# Editing a nanobody against an ABM domain-containing protein

Target, an ABM domain-containing protein from Pseudomonadota: MPGKPERRAELESKLLYILDQMSKEPDFINTYLHRSLEDPDTLVLYENWACSEQHFKDHHLKASYRREYEAVLADLLKAPRTLEFLTPVRDYQKAGN

Starting nanobody, numbered sequentially along the chain: QVQLVESGGGLVQAGGSLKVSCAASGRTISTLIMAWFRQAPGKEREFVSGIYPLGSAYYADSVKGRFTISRDNTKNTVSLQMDSLKPEDTAVYYCAAANPMLDSIDDPEEYEYWGQGTQVTVSS

Predicted starting complex, target first:
């Protein structure tokens, strides 16, 4: 999500609100939010959901709590956001912690 | 629902410093926009300072460089450090909280939750 430099605080704040609402959904697993080190106004999310791509598109992307956010998002970005659906292959975690 | 309680107001001489704090309860402030407003006798409530969830801060021109807003999500508090105080800073200081979907951080009508205020008096 490539944000405008002058709108960074607003974009981040609105996104944190959306993530908080998403975290209450029964099929939400987790999300990792990062700033790009090369472009700190670009936010990158890795989201994990216990649902199909179709269900996410039909239900979660159309959730009522997104309406105000989606209405202003284009004004906060310097370029269109990208969205990619992924299938897990493998995850590794440090043992014992 | 969030309840806001201000503290730390008092009487201070011009040129002095004071810190006011706002304790929140009922929910975490980690995703809220927090702000300080003030109201002097016979005047309208005015924006003093606001802080976004990740720490970006905004200030009214009249306090810029003298006041510092901060948040502590672990303690669920917001603070306003006020340095180089002037008699015109005398007011009741209010803590306020808003949903991040607000359009204007400095518009009191966009804030849903308000404290009862703490009096700051700056003597000459």
């Amino acid at each position: 999500m490539p944000g405008k430099p002058e709108r960074r605080a607003e974009l981040e704040s609105k996104l944190l609100y959306i993530l908080d609402q998403m975290s209450k959904e029964p099929d939400f697993i987790n999300t990792y939010l990062h700033r790009s080190l090369e472009d700190p106004d670009t936010l990158v999310l890795y989201e994990n959901w216990a649902c199909s791509e179709q269900h996410f598109k039909d239900h979660h992307l159309k959730a009522s709590y997104r309406r105000e956010y989606e209405a202003v998002l284009a004004d906060l970005l310097k370029a269109p956001r990208t969205l990619e659906f992924l299938t897990p292959v493998r995850d590794y975690q440090k043992a014992g912690n | 629902q969030v309840q806001l309680v201000e503290s730390g107001g008092g009487l201070v001489q011009a040129g002095g410093s004071l810190k006011v704090s706002c304790a929140a309860s009922g929910r975490t402030i980690s995703t809220l926009i927090m702000a300080w407003f003030r109201q002097a006798p016979g005047k309208e409530r005015e924006f003093v300072s606001g802080i976004y969830p990740l720490g970006s801060a905004y200030y009214a021109d009249s306090v810029k460089g003298r006041f510092t807003i901060s948040r502590d999500n672990t303690k669920n508090t917001v603070s306003l450090q006020m340095d180089s105080l002037k008699p015109e800073d005398t007011a009741v200081y209010y803590c306020a909280a808003a949903n991040p979907m607000l359009d204007s951080i400095d518009d009191p009508e966009e804030y849903e939750y308000w404290g009862q205020g703490t009096q700051v008096t700056v003597s000459s």

All structures and changes in binding described here were computed, and none was measured.

## Trial 1: Tyr52Phe and Pro53Ala

Combining Tyr52Phe and Pro53Ala in CDR2 lowered predicted affinity relative to the starting design. Tyr52 had rested against the target's helical Ala9 and Ser13, and Pro53 against Ser13. The variant, lacking a hydroxyl and the rigid proline ring, could not be placed reliably, so its contacts were unknown.

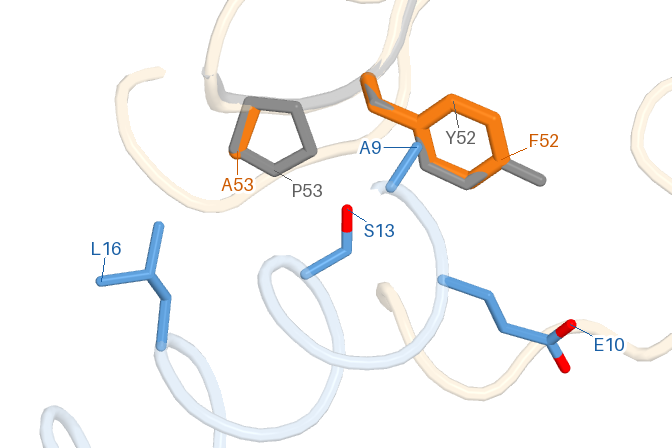
Tyr52Phe and Pro53Ala overlaid on the earlier pose near target Ala9 and Ser13, with old side chains gray, new ones orange and target residues blue. Only one of the repeated predictions is pictured each time, with dashes for its possible hydrogen bonds; some don't hold up in repeat predictions, and the text doesn't count them.

## Trial 2: Tyr52Ala

Tyr52Ala alone gave a predicted loss. No dependable binding geometry emerged, but a methyl group probably could not replace the aromatic surface covering the target's Ala9 and Ser13.

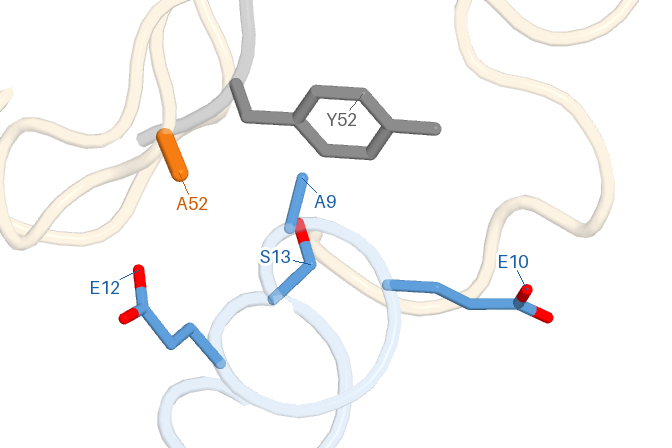
Tyr52Ala with target Ala9, Glu10, Glu12 and Ser13.

## Trial 3: Leu54Val and Met101Glu

With Leu54Val in CDR2 and Met101Glu in CDR3, predicted binding was weaker. Leu54 had lain against the target's Glu12 and Leu16, and Met101 against Lys14, Tyr17 and Tyr69. Shortening the first or charging the second could have disrupted this packing, although the new arrangement was uncertain.

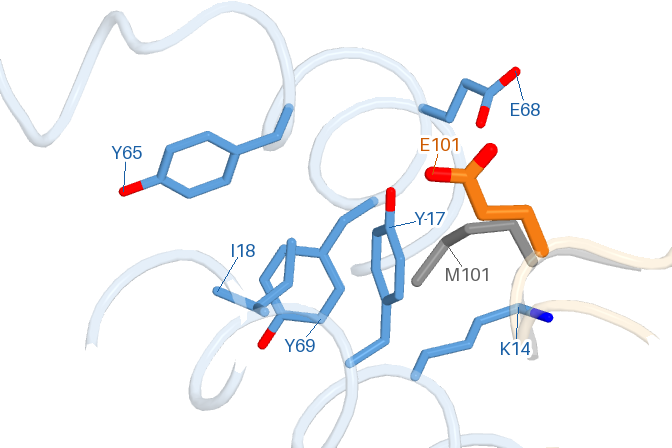
Met101Glu overlaid on the earlier pose near target Lys14, Tyr17 and Tyr69.

## Trial 4: Thr31His

The CDR1 edit Thr31His was inferior by the score. Threonine had touched the target's Leu16, where an imidazole ring may have been too bulky; the model could not position this variant with confidence.

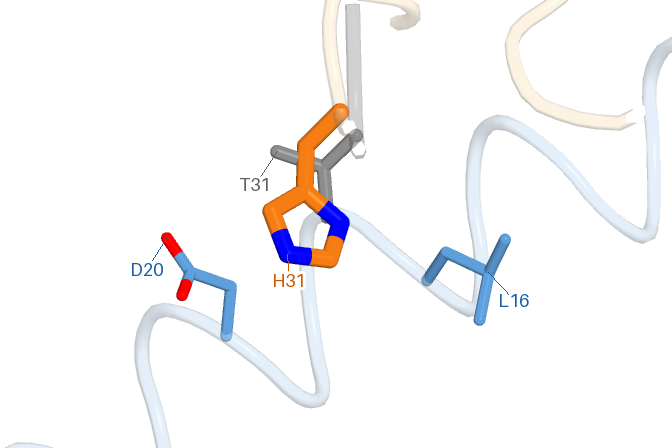
Thr31His with target Leu16 and Asp20.

## Trial 5: Glu110Asp

Glu110Asp left predicted affinity essentially unchanged and was not kept. The edit preserved a negative charge in CDR3, and neither side chain made sustained contact with the target.

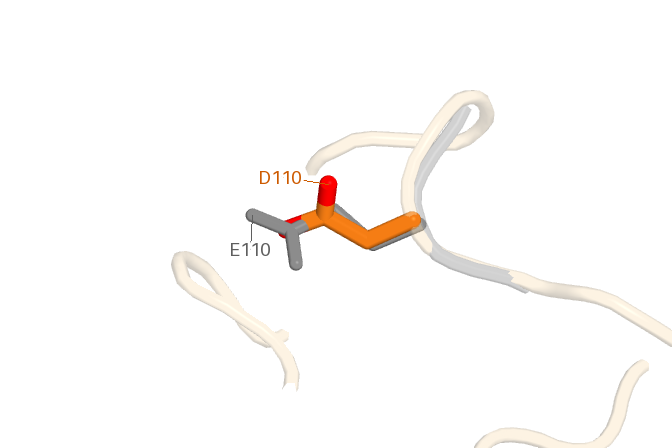
Glu110Asp, with no target residue close enough to be drawn.

## Trial 6: Tyr52Arg

The Tyr52Arg variant was predicted to bind more weakly, and its orientation was unresolved. Arginine is large but flexible and charged, suggesting that size alone did not reproduce the ring's fit against the target's Ala9 and Ser13.

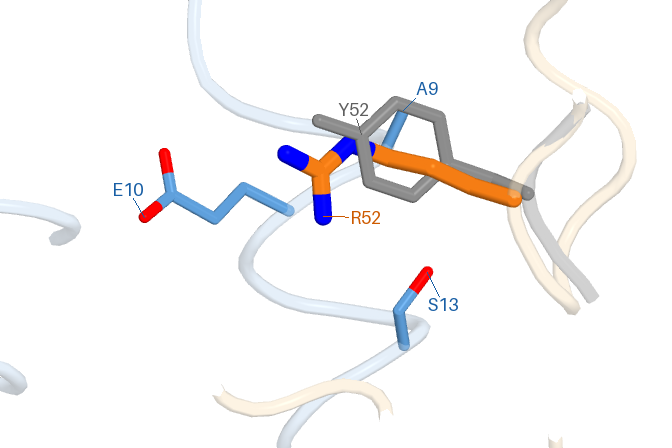
Tyr52Arg overlaid on the earlier pose near target Ala9, Glu10 and Ser13.

## Trial 7: Pro53Leu and Met101His

Pro53Leu together with Met101His produced a predicted loss. The edits altered the contact with the target's Ser13 and put a polar ring where methionine had met Lys14, Tyr17 and Tyr69. Without a trustworthy model of the complex, their effects could not be separated.

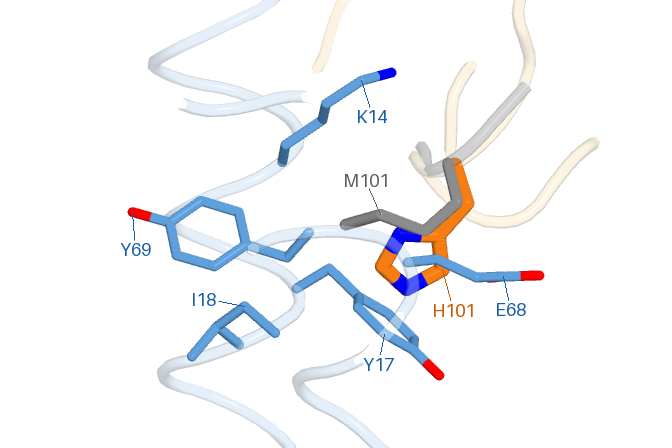
Met101His overlaid on the earlier pose near target Lys14, Tyr17 and Tyr69.

## Trial 8: Thr31Asn and Asn99Asp

Predicted affinity was lower with Thr31Asn and Asn99Asp. Thr31 had adjoined the target's Leu16, and Asn99 in CDR3 its Tyr17. Losing threonine's methyl group or placing a charge beside the aromatic ring might have been costly, but the new contacts were undetermined.

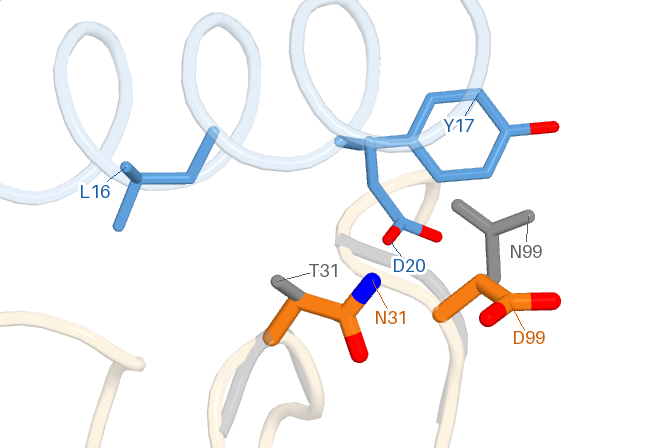
Thr31Asn and Asn99Asp overlaid on the earlier pose near target Leu16, Tyr17 and Asp20.

## Trial 9: Asn99Trp and Pro100Ile

The pair Asn99Trp and Pro100Ile proved inferior by the score, with no reliable placement. Both original residues had contacted the target's Tyr17, while Pro100 also touched Ser13 and hydrogen-bonded through its backbone to Lys14. Larger side chains may have distorted this stretch of CDR3.

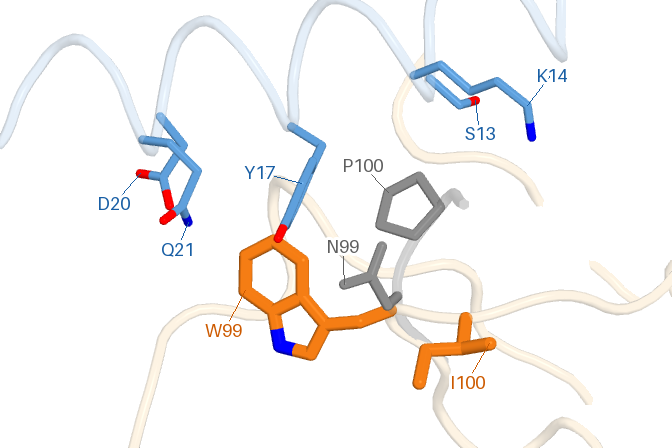
Asn99Trp and Pro100Ile overlaid on the earlier pose near target Ser13, Lys14 and Tyr17.

## Trial 10: Ser56Asp

Ser56Asp in CDR2 gave a predicted gain, and the variant became the current lead. Serine had only grazed the target's Ala9, whereas aspartate packed against it. The closer fit may have outweighed any repulsion from the target's nearby Glu12.

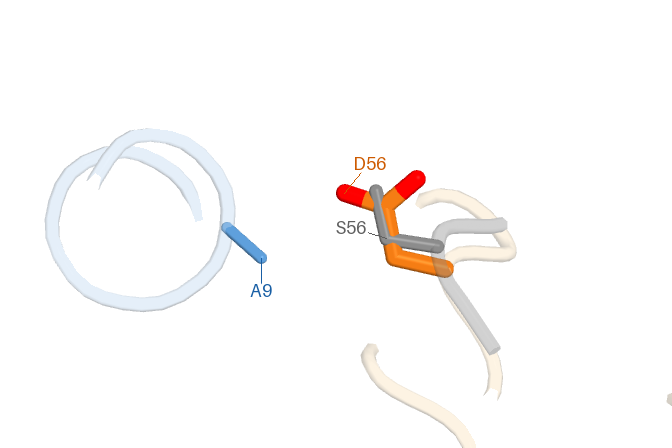
Ser56Asp with target Ala9.

## Trial 11: Leu54Asn and Met101Ala

Leu54Asn with Met101Ala made predicted binding much weaker than that of the current lead. There, Leu54 met the target's Glu12 and Leu16, and Met101 reached Lys14, Tyr17, Ile18, Glu68 and Tyr69. Both edits removed nonpolar surface, a plausible cause, though the variant's geometry remained unclear.

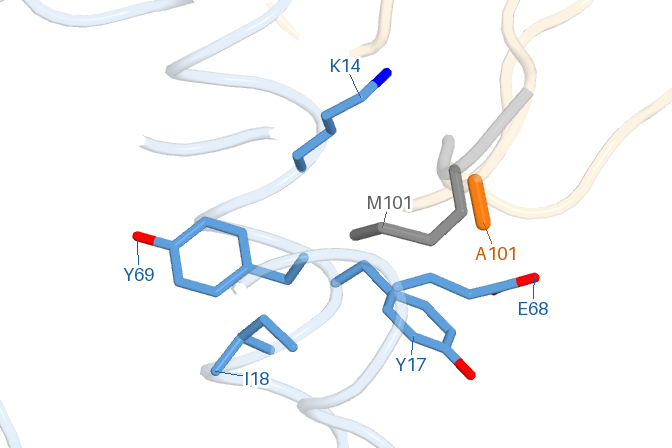
Met101Ala overlaid on the earlier pose near target Lys14, Tyr17, Ile18, Glu68 and Tyr69.

## Trial 12: Asn99Val

Asn99Val alone caused a large predicted loss. In the current lead, asparagine both touched the target's Tyr17 and hydrogen-bonded to it. Valine's branched hydrocarbon side chain cannot form such a bond, which may explain why no convincing complex was obtained.

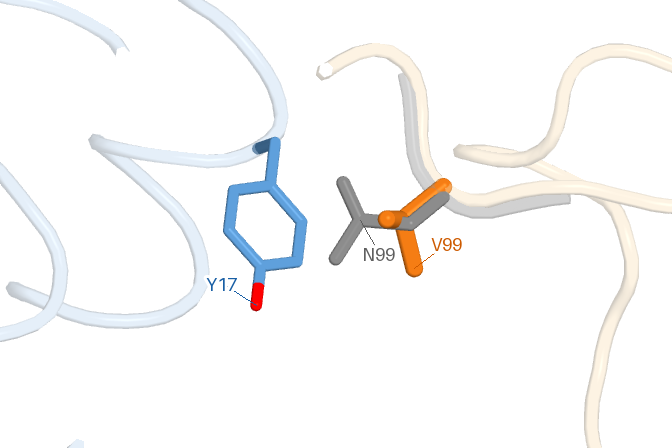
Asn99Val with target Tyr17.

## Trial 13: Tyr52Trp and Leu54Lys

A variant carrying Tyr52Trp and Leu54Lys was far inferior by the score. It enlarged the ring over the target's Ala9 and Ser13 and introduced a charge where leucine had met Glu12 and Leu16. Its placement was doubtful, and this trial alone implicated neither edit specifically.

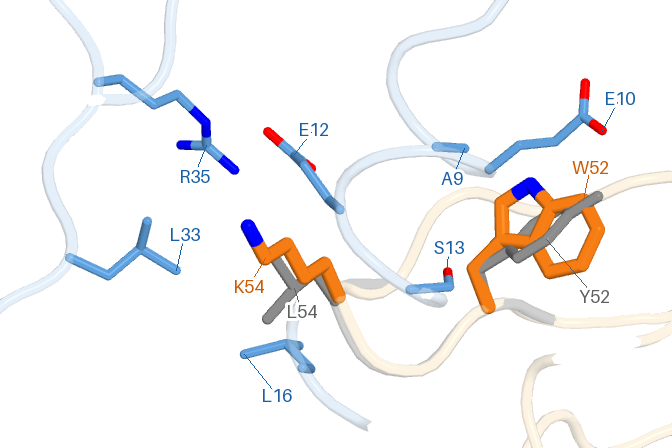
Tyr52Trp and Leu54Lys overlaid on the earlier pose near target Ala9, Glu12, Ser13 and Leu16.

## Trial 14: Leu54Lys and Asp56Met

Leu54Lys paired with Asp56Met gave much lower predicted affinity and an ill-defined complex. Adding a positive charge and removing a negative one near the target's Glu12 might have been expected to help. Leucine's fit against Leu16, or aspartate's against Ala9, perhaps mattered more.

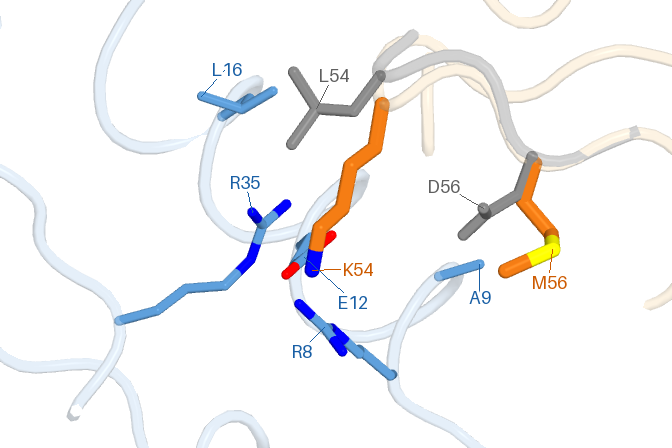
Leu54Lys and Asp56Met overlaid on the earlier pose near target Ala9, Glu12, Leu16 and Arg35.

## Trial 15: Pro100Ala and Met101Leu

With Pro100Ala and Met101Leu, the nanobody was predicted to bind far more weakly, and its contacts could not be established. Both positions stayed nonpolar, so the surface around the target's Lys14 and Tyr17 may have required proline's rigidity, methionine's unbranched reach, or both.

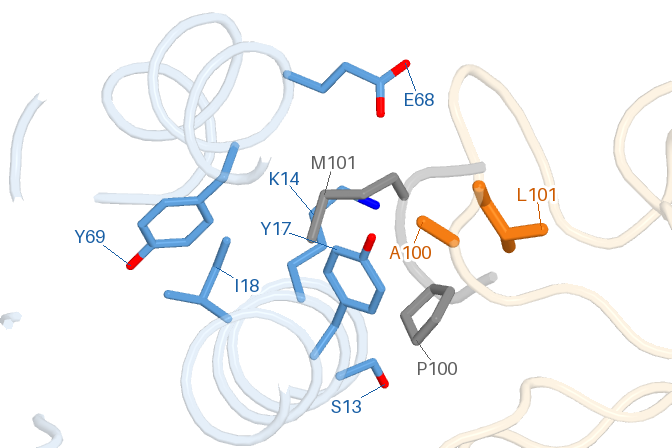
Pro100Ala and Met101Leu overlaid on the earlier pose near target Ser13, Lys14, Tyr17 and Tyr69.

## Trial 16: Pro53Leu and Asp106Arg

Pro53Leu and Asp106Arg together yielded a large predicted gain, and both entered the current lead. Proline had only rested on the target's Ser13; leucine kept that contact, reached Leu16 and added a backbone hydrogen bond to Ser13, plausibly because it has the amide hydrogen proline lacks. Position 106 in CDR3 had no persistent target contact before or after, but the charge reversal could still have contributed. The contrast with trial 7 suggested that Met101His had been unfavorable, although the backgrounds differed.

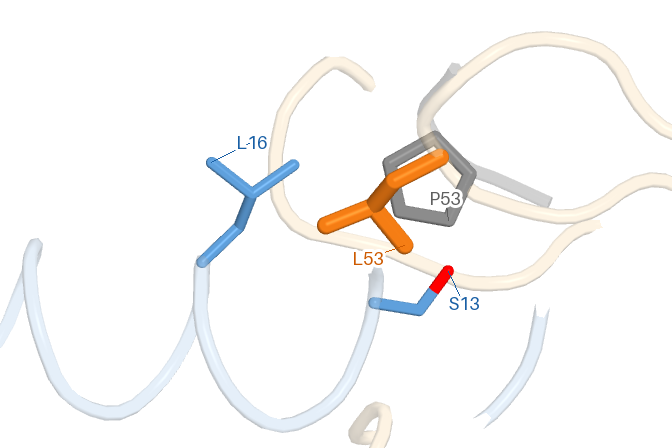
Pro53Leu with target Ser13 and Leu16.

## Trial 17: Leu53Ile and Met101Ile

Predicted binding was much weaker with Leu53Ile and Met101Ile. Branching next to the backbone may have disturbed Leu53's fit against the target's Ser13 and Leu16, or Met101's among Lys14, Tyr17, Glu68 and Tyr69. The modelled arrangement was too uncertain to distinguish these possibilities.

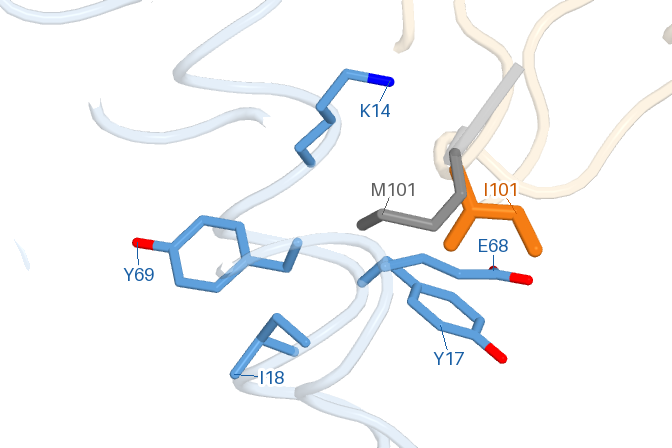
Met101Ile overlaid on the earlier pose near target Lys14, Tyr17, Glu68 and Tyr69.

## Trial 18: Tyr52Trp and Tyr58Thr

The CDR2 combination Tyr52Trp and Tyr58Thr was predicted to bind more tightly and replaced the current lead. Tyr52 had by then come to lie against the target's Ala9 and Glu10, as did tryptophan, while neither residue at 58 consistently touched the target. The contacts therefore did not explain the gain. Tryptophan's tolerance here suggested that Leu54Lys had been the liability in trial 13, albeit in another background.

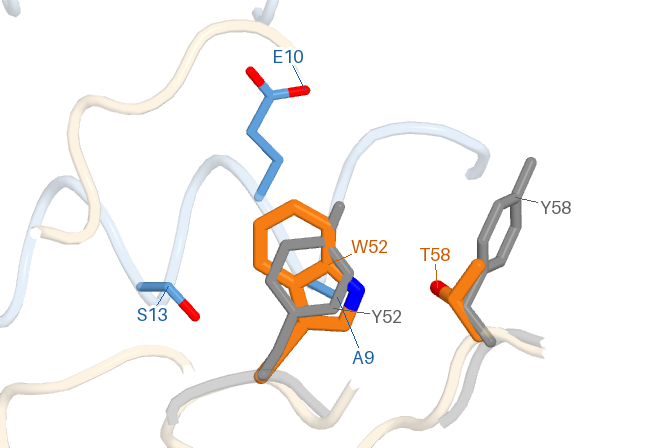
Tyr52Trp and Tyr58Thr with target Ala9, Glu10 and Ser13.

## The final design and the target's preferences

The best design carried Tyr52Trp, Pro53Leu, Ser56Asp, Tyr58Thr and Asp106Arg. Its predicted affinity was much higher than at the start, and its interface was modelled with moderate confidence.

Final sequence: QVQLVESGGGLVQAGGSLKVSCAASGRTISTLIMAWFRQAPGKEREFVSGIWLLGDATYADSVKGRFTISRDNTKNTVSLQMDSLKPEDTAVYYCAAANPMLDSIRDPEEYEYWGQGTQVTVSS

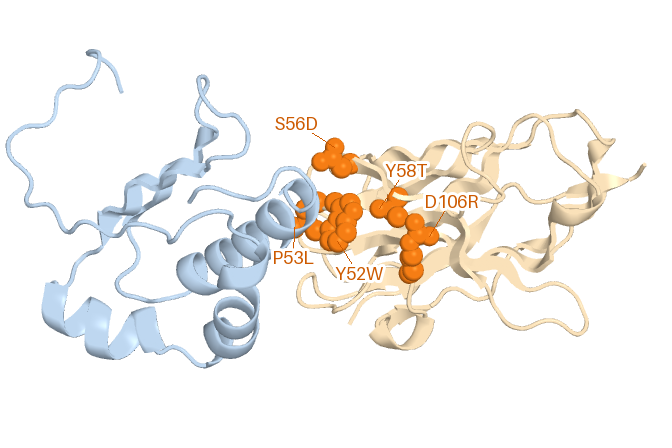
The final complex, with the target pale blue, the binder pale orange and side chains differing from the start as orange spheres.

The predictions favored a binder covering the target's helical surface from Ala9 to Asp20. In CDR2, this meant a large aromatic residue at 52 over Ala9 and Glu10, leucines at 53 and 54 against Leu16, and aspartate at 56 beside Ala9. In CDR3, it meant a neutral amide at 99 bonding to Tyr17, proline at 100, and flexible methionine at 101 reaching Glu68 and Tyr69, with the backbones of Pro100 and Leu102 bonding to Lys14. Compact Thr31 in CDR1, which ended beside the target's Asp20, completed the interface.

The predictions argued against alanine or arginine at 52, histidine at 31 and valine at 99. Every replacement of Leu54, Pro100 or Met101 also accompanied a predicted loss, so these appeared best retained, although none was edited alone.